# A nanobody at the strands and loops of a DUF3850 protein

A tryptophan sat on a strand of our target, a DUF3850 domain-containing protein, and the CDR3 loop of a nanobody lay alongside it. We will follow that nanobody round by round, with each variant built on the incumbent, the best design so far. Every structure and outcome here was computed, and none was checked by experiment.

The target sequence: MTKLHELKTMREYFAAVAEGRKTFEIRKNDRDFKIGDYLLLKDFEETYTGWVALVKVIYMTNYEQKNDYVVLGIELDAQFGIRECT

The starting nanobody: EVQLLESGGGEVQPGGSLRLSCAASGFTVSSRAMSWYRQAPGKQREWVSTITKDGIKIYAESVKGRFTISRDNAKNTLYLQMSSLRAEDTAVYYCAASSRGGIFRILGDNDNVDYWGQGTLVTVKP

Co-folded model of the target and the binder:
Amino acid sequence: MTKLHELKTMREYFAAVAEGRKTFEIRKNDRDFKIGDYLLLKDFEETYTGWVALVKVIYMTNYEQKNDYVVLGIELDAQFGIRECT
Amino acid sequence: EVQLLESGGGEVQPGGSLRLSCAASGFTVSSRAMSWYRQAPGKQREWVSTITKDGIKIYAESVKGRFTISRDNAKNTLYLQMSSLRAEDTAVYYCAASSRGGIFRILGDNDNVDYWGQGTLVTVKP
Repeated sequence: MTKLHELKTMREYFAAVAEGRKTFEIRKNDRDFKIGDYLLLKDFEETYTGWVALVKVIYMTNYEQKNDYVVLGIELDAQFGIRECT
Repeated sequence: EVQLLESGGGEVQPGGSLRLSCAASGFTVSSRAMSWYRQAPGKQREWVSTITKDGIKIYAESVKGRFTISRDNAKNTLYLQMSSLRAEDTAVYYCAASSRGGIFRILGDNDNVDYWGQGTLVTVKP
């Protein structure tokens, strides 16, 4: 079953994801992340700013990570980014 | 040309239900993320709900469990089923189609919205 995970995301990293420069997240896997799950990244700078980014987990590995940590390959709005042609 | 036309607003008693509709033309509602926003008098426009192209539905905490977003591809229409309505739900409700449906602001302006509907008023009586 596809899940939605809400994650606090520090402003620097949020901006990089929103601009398409950062295509991964490294997180402790205390949420049982799976390929196909969605992350709602919540922009935080001292408080939550109100901006959010929805991304899809499209790849996942724990290769060479500390125990319980995982690298999630993410795609910003997997179904969007290019306007449908007229 | 893209157009969004909301309907279904009206007056309702607390605890009541309404279904809002947003008829789209110029694109297919399943081809992009679609959202509902609302604006109460004297307040900033606020995000209510989004349905992604893949059909993932997300909701603001204030409406979770009471509102359901959906779409009917055959009618090219976006819906918001509202139930257990409260006075604080009184607002003009807007349908939105955005170029970047995954990035949005919960309060205030959303520069990434390409098309807004004209809005439909929901009034929950005191």

Numbering runs sequentially along each chain, without an antibody scheme, and substitutions always refer to the binder. The tryptophan was target W51. Around it, CDR3 made backbone hydrogen bonds to target G50, V52 and L54, while CDR2 met target L4 and Y38.

## CDR2 and CDR3 along the target's strands

We began with D54E/R105W. Binder D54, in CDR2, had hydrogen-bonded to target Y38, and binder R105, in CDR3, had rested against target W51. This pair within the binding region was predicted to disfavor binding, so the start remained the incumbent. The variant could not be placed reliably, leaving no contacts to tell us which substitution was responsible.

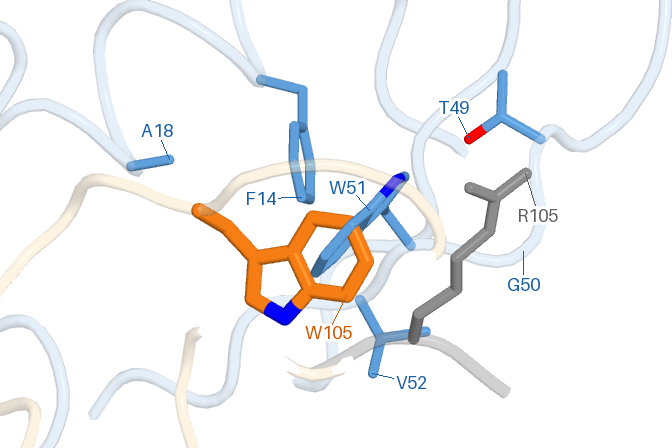
R105W is overlaid on the earlier pose near target G50, W51 and V52, with the old side chain gray, the new one orange and target residues blue. These views use one predicted model apiece and draw its polar contacts as dashes; a bond that most other predictions lack is treated as absent in the text.

Next came G101P, at a CDR3 glycine that had only grazed target F80. Here the call was that predicted binding went up, and the variant became the incumbent. The pose shifted, and the proline settled against target A78. Its ring probably supplied a small nonpolar contact while stiffening the loop.

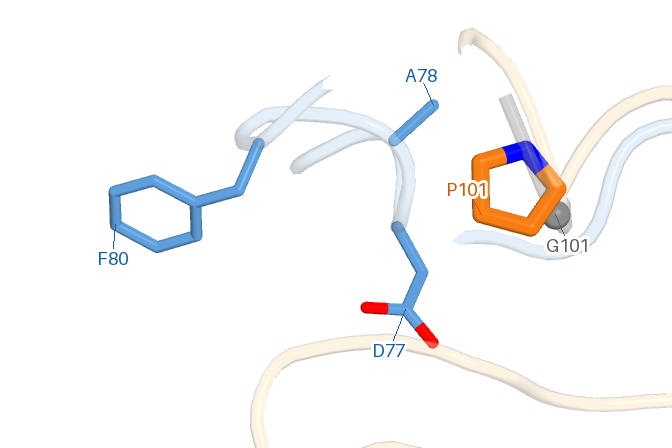
G101P is shown with target D77, A78 and F80.

F104M changed a CDR3 residue that had both leaned on target V52 and bonded to its backbone. The substitution was expected to weaken the complex and was set aside. The binder adopted another pose, in which methionine found no lasting partner. A flexible chain may have been a poor replacement for the broad, rigid ring.

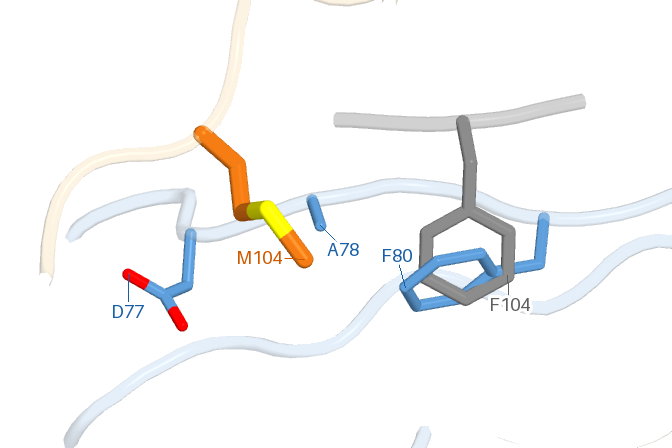
F104M appears near target D77, A78 and F80, with the old binder overlaid on the new pose.

## Around the target's F80 loop

R32Y replaced a CDR1 arginine that had lain against target I82. Predicted affinity improved, giving us a new incumbent. The tyrosine made no consistent contact, but the pose shifted. Binder D54 now pressed against target Y38 and binder P101 against target D77, while binder R100 lost a hydrogen bond to the backbone of target A18. The benefit therefore seemed indirect.

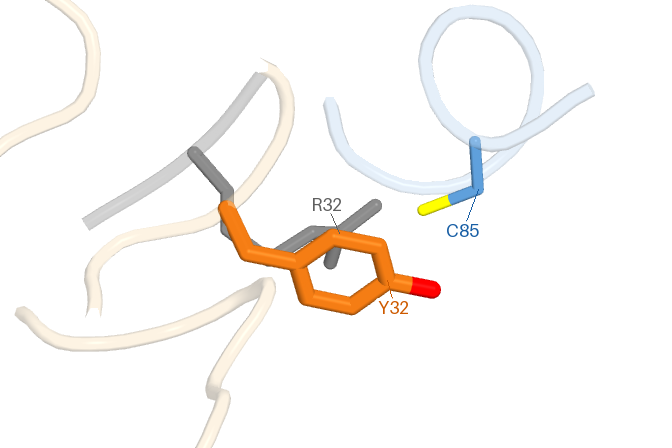
R32Y appears with target C85, with the old binder overlaid on the new pose.

K53R altered a CDR2 lysine that by then had no regular partner. Modelled binding was preserved in this mutant, and the incumbent stayed. Arginine reached target Q79 and F80 and hydrogen-bonded to the Q79 backbone, but binder I58 lost touch with target L54. The gains and the loss may have cancelled.

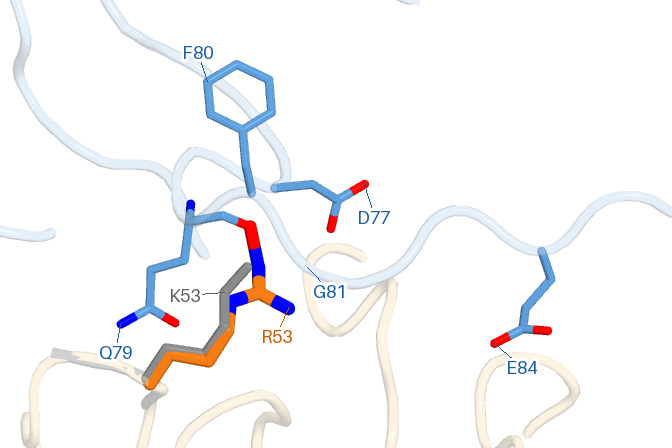
K53R is shown beside target Q79, F80 and G81.

G102F/I103V changed neighbors in CDR3. The glycine had shared a backbone hydrogen bond with target L54, and the isoleucine had nestled among target A18, W51, A53 and L76. The variant was predicted to bind less tightly than the incumbent. Phenylalanine kept the backbone bond and, along with binder T52, met target F80. However, valine did not reach target A53, and binder D54 lost a salt bridge to target K56. Either crowding at 102 or poorer filling at 103 could have been responsible.

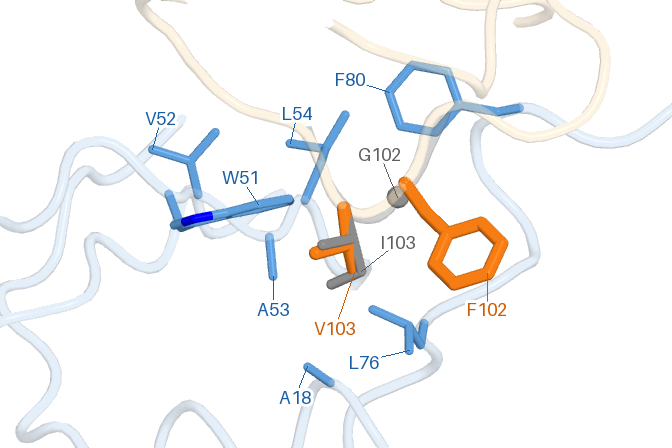
G102F/I103V is shown among target A18, W51, A53, L54, L76 and F80.

## Target Y38, K56 and the D77 loop

D54G removed the CDR2 side chain that had touched and hydrogen-bonded to target Y38 while pairing with target K56. In the prediction, this substitution disfavored binding. Glycine held no contact, and binder P101 came away from target D77. The carboxylate had probably suited this spot because it could serve both a hydroxyl and a positive charge.

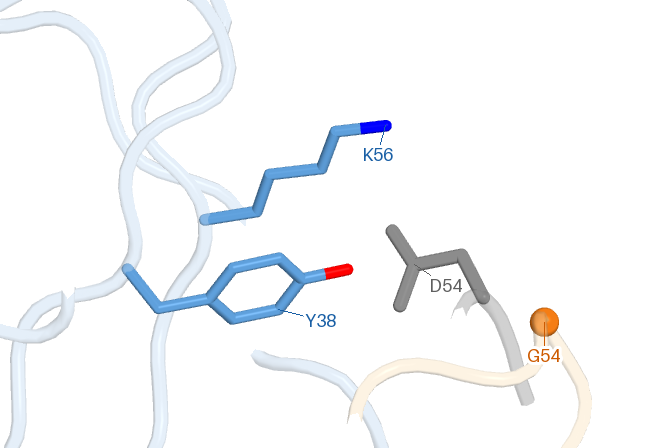
D54G is shown with target Y38 and K56.

P101R exchanged the CDR3 proline that had rested on target D77 and A78. The computed call was that binding went down. Arginine formed a salt bridge with target D77, but the pose shifted and binder D54 no longer sat snugly against target Y38. The new charge pair apparently did not make up for proline's shape and rigidity.

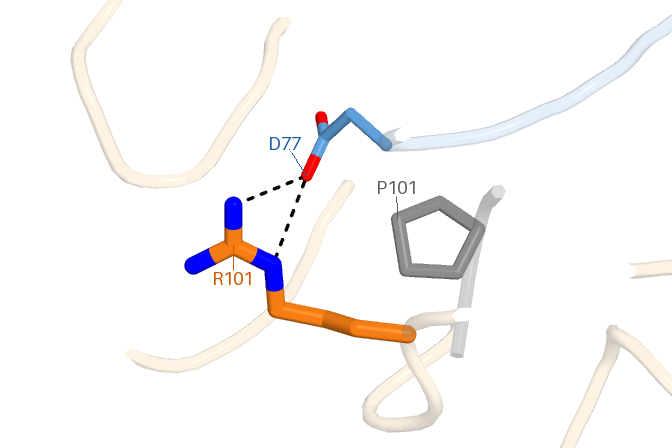
P101R appears beside target D77, with the old binder overlaid on the new pose.

Y32L/K53R changed CDR1 and CDR2 residues that had both lacked persistent contacts. The pair was expected to leave the strength of the complex about unchanged, and it was not carried forward. Leucine also stayed unengaged, while arginine met target F80 and binder I58 again lost target L54. This hinted that the earlier gain at 32 owed more to removing arginine than to adding an aromatic ring.

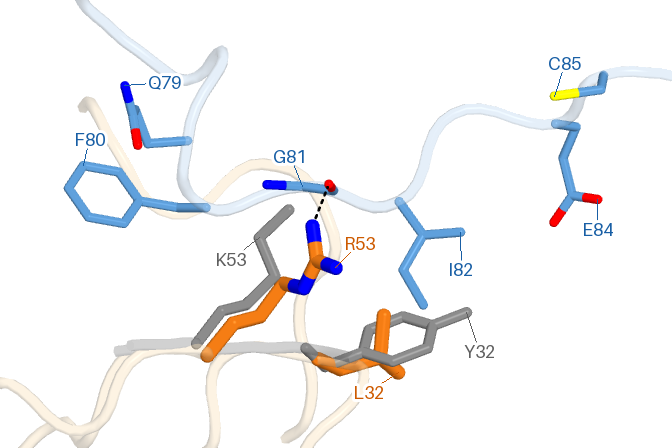
Y32L/K53R is shown with target Q79, F80, I82 and C85.

## CDR3 beside target G50, W51 and V52

T52Y/I106A paired changes in CDR2 and CDR3. The threonine had brushed target Y38 and L54, while the isoleucine had lain on target V52 and made a backbone bond to target G50. Predicted affinity worsened sharply. No dependable pose emerged. Added bulk at 52 and lost nonpolar surface at 106 were both plausible causes, and this round could not separate them.

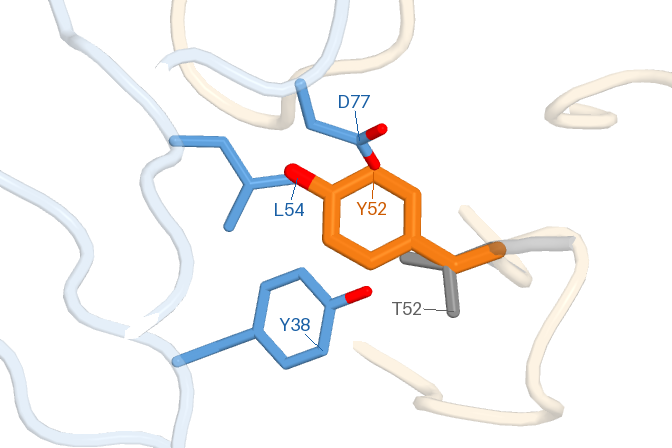
T52Y is overlaid on the earlier pose near target Y38, L54 and D77.

I106R changed that same isoleucine alone, at its station by target G50 and V52. Modelled binding was greatly diminished in this mutant. The binder sat differently, with both contacts gone and arginine just skimming target E19. I would infer that the position needed a substantial nonpolar side chain against the target's valine.

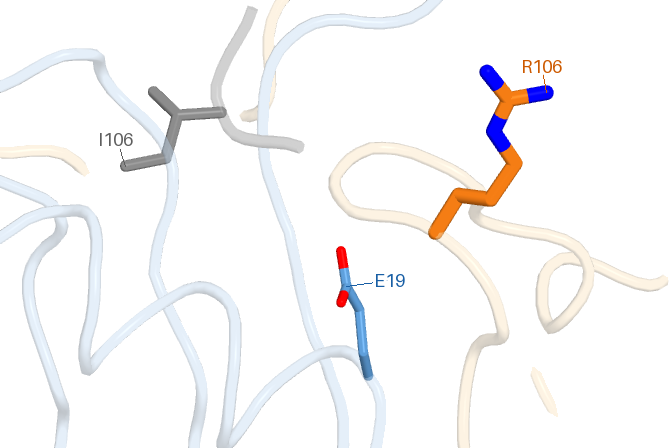
I106R appears near target E19, with the old binder overlaid on the new pose.

F104E replaced the CDR3 phenylalanine, which in this incumbent had covered target L40 and V52 and bonded to the V52 backbone. The variant was predicted to bind far less tightly than the incumbent. Its placement was uncertain, but burying a carboxylate against those hydrocarbon side chains would likely have been costly.

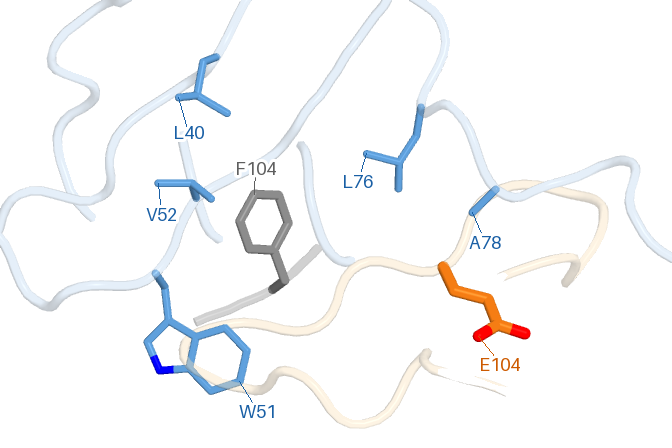
F104E is overlaid on the earlier pose near target L40, W51 and V52.

F104T/R105I changed that phenylalanine at target L40 and V52 together with the arginine lying along target W51. This pair was computed to disfavor binding strongly. Again there was no trustworthy pose. The result fitted a need for the ring at 104, although the share due to 105 remained unknown.

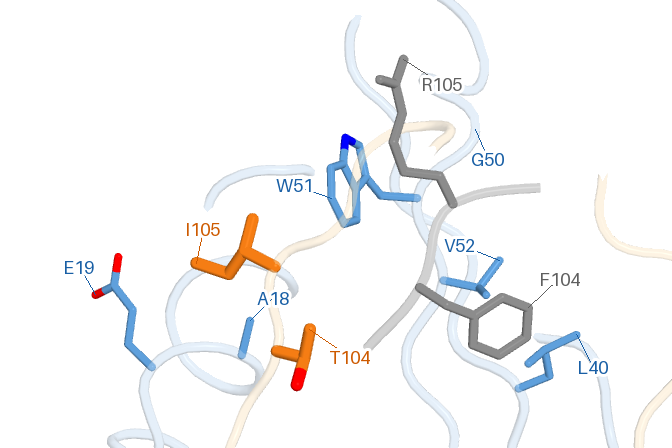
F104T/R105I is overlaid on the earlier pose near target L40, W51 and V52.

## The rim of the interface

V29F/L107D changed a valine in CDR1 and a leucine in CDR3, neither of which had consistently touched the target. Predicted affinity improved, and both substitutions entered the incumbent. Phenylalanine remained unengaged, and aspartate lightly brushed target T49 and G50. Elsewhere, binder I56, I58 and R100 gained contacts with target L4, L40 and D77, respectively, and binder E61 no longer sat near the like charge of target E6. The interface may have settled more comfortably as a whole, but neither substitution could be credited alone.

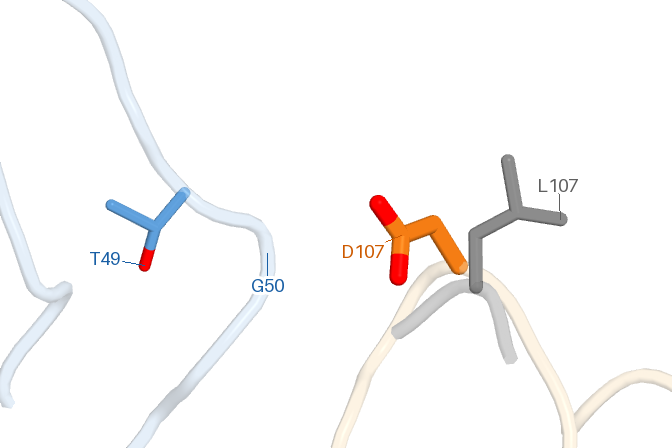
L107D is shown beside target T49 and G50.

N112F replaced a CDR3 asparagine that had no regular target partner. The substitution was expected to weaken the complex severely. The ring made only glancing contact with target W51 and Q79. Binder R105 lost a hydrogen bond to the backbone of target T49, and binder E61 again approached target E6. These changes hardly explained so large a drop; perhaps asparagine had supported the loop's own shape.

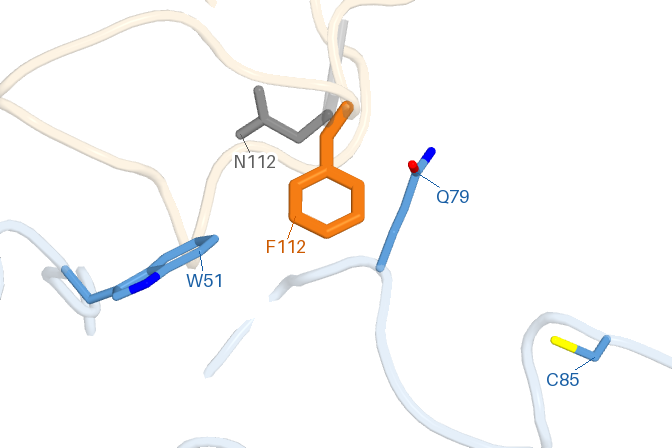
N112F is shown with target W51, Q79 and C85.

## The W51 pocket and the neighboring strands

I103H changed the CDR3 isoleucine tucked among target A18, W51, L76 and A78. The mutant's computed binding was much diminished. Histidine touched target A18, W51 and A53 but not L76 or A78, and binder I58 lost target L54. A flat, polar ring was probably a poor match for this greasy pocket.

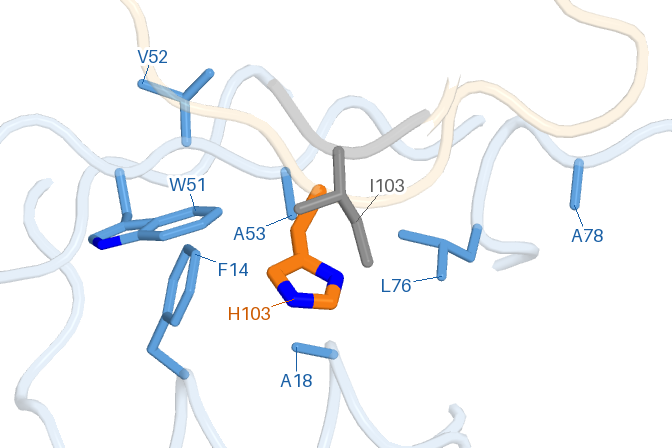
I103H is shown among target A18, W51, A53, L76 and A78.

D54R/I58V took us to CDR2, where the aspartate had engaged target Y38 and K56, and the isoleucine had rested on target L40 and L54. This complex was predicted to hold less tightly than the incumbent's. Arginine put a positive charge beside target K56, valine met target L4 and L40 but not L54, and binder R100 drew back from target D77. Charge repulsion was a likely contributor, though the smaller valine may also have mattered.

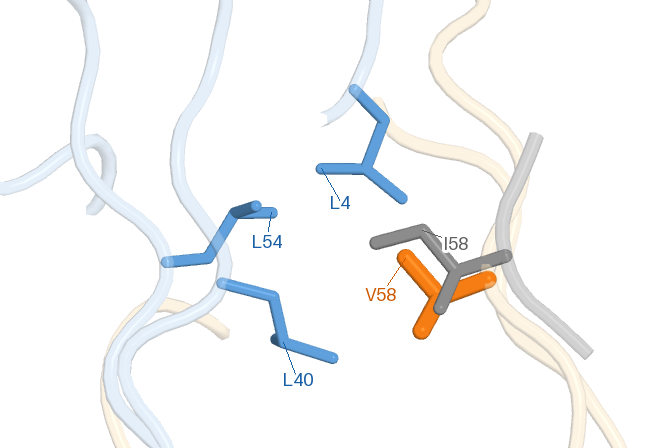
I58V is shown with target L4, L40 and L54.

G102R replaced the CDR3 glycine whose backbone had bonded to those of target L54 and D77. The substitution was predicted to disfavor binding heavily. Arginine kept the bond to target L54 and leaned on target D77, but lost the backbone bond there. The pose shifted, and binder R100 gave up its close fit against target D77, A78 and Q79. As with phenylalanine earlier, a large side chain may have left the loop too little room.

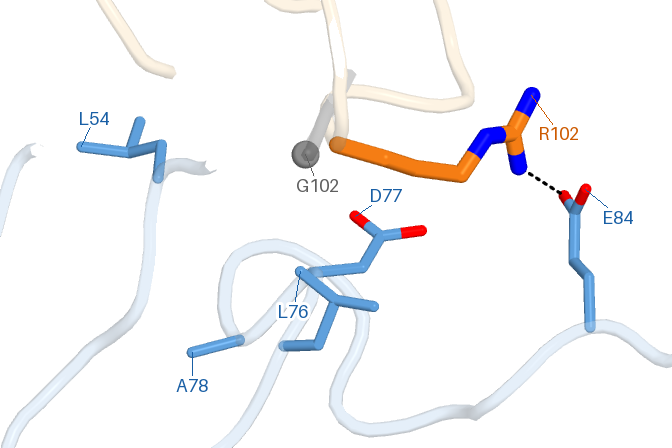
G102R is shown with target L54, L76, D77 and A78.

I56V/D107E shortened a CDR2 isoleucine that had touched target T2, L4 and Y38, and lengthened the CDR3 aspartate that had skimmed target T49 and G50. The call was that predicted binding went down. Valine lost target L4, and glutamate held no contact. Binder T52 gained target Y38, but binder I58 lost target L40 and binder R105 lost its bond to the backbone of target T49. Either change in length may have disturbed the fit.

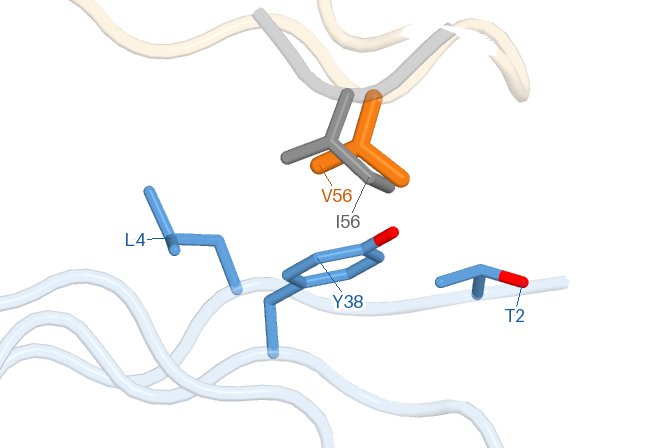
I56V is shown with target T2, L4 and Y38.

## The whole interface

The best design overall carried V29F/R32Y/G101P/L107D. It was predicted to bind far better than the start, and its interface was modelled with confidence.

Its sequence: EVQLLESGGGEVQPGGSLRLSCAASGFTFSSYAMSWYRQAPGKQREWVSTITKDGIKIYAESVKGRFTISRDNAKNTLYLQMSSLRAEDTAVYYCAASSRPGIFRIDGDNDNVDYWGQGTLVTVKP

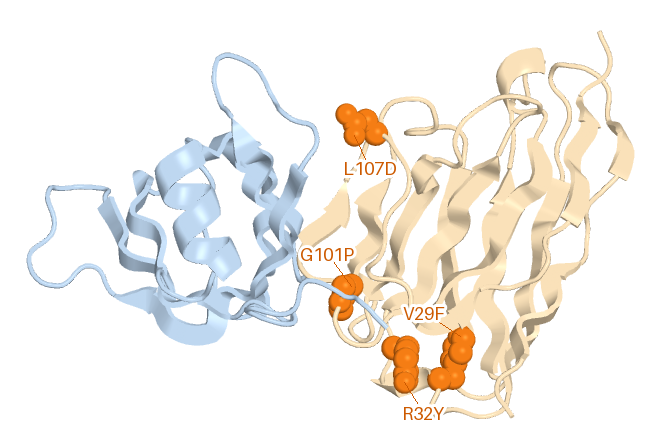
The final complex is shown with the target pale blue, the binder pale orange and the side chains of V29F/R32Y/G101P/L107D as orange spheres.

So what did this target want? The predictions favored a CDR3 whose backbone bonded to target G50, V52, L54 and D77. Along that loop they preferred proline at 101, glycine at 102, isoleucine at 103 in the pocket beside target W51, and phenylalanine at 104 and isoleucine at 106 over target V52. Binder R100 paired with target D77 and binder R105 lay along target W51, although neither was varied alone.

In CDR2, they favored aspartate at 54 for target Y38 and K56. Isoleucines at 56 and 58 covered the nearby nonpolar surface, though the evidence for them came only from paired substitutions. Binder K64 added a framework salt bridge to target E6. At the rim, 32 accepted tyrosine or leucine, 53 accepted lysine or arginine, and phenylalanine at 29 and aspartate at 107 were favored as a pair.

The predictions argued against bulky side chains at binder 102 and 112, polar or charged ones at 103, 104 and 106, and removing the negative charge at 54. Above all, they favored keeping the nonpolar core of CDR3 seated along the target's strand.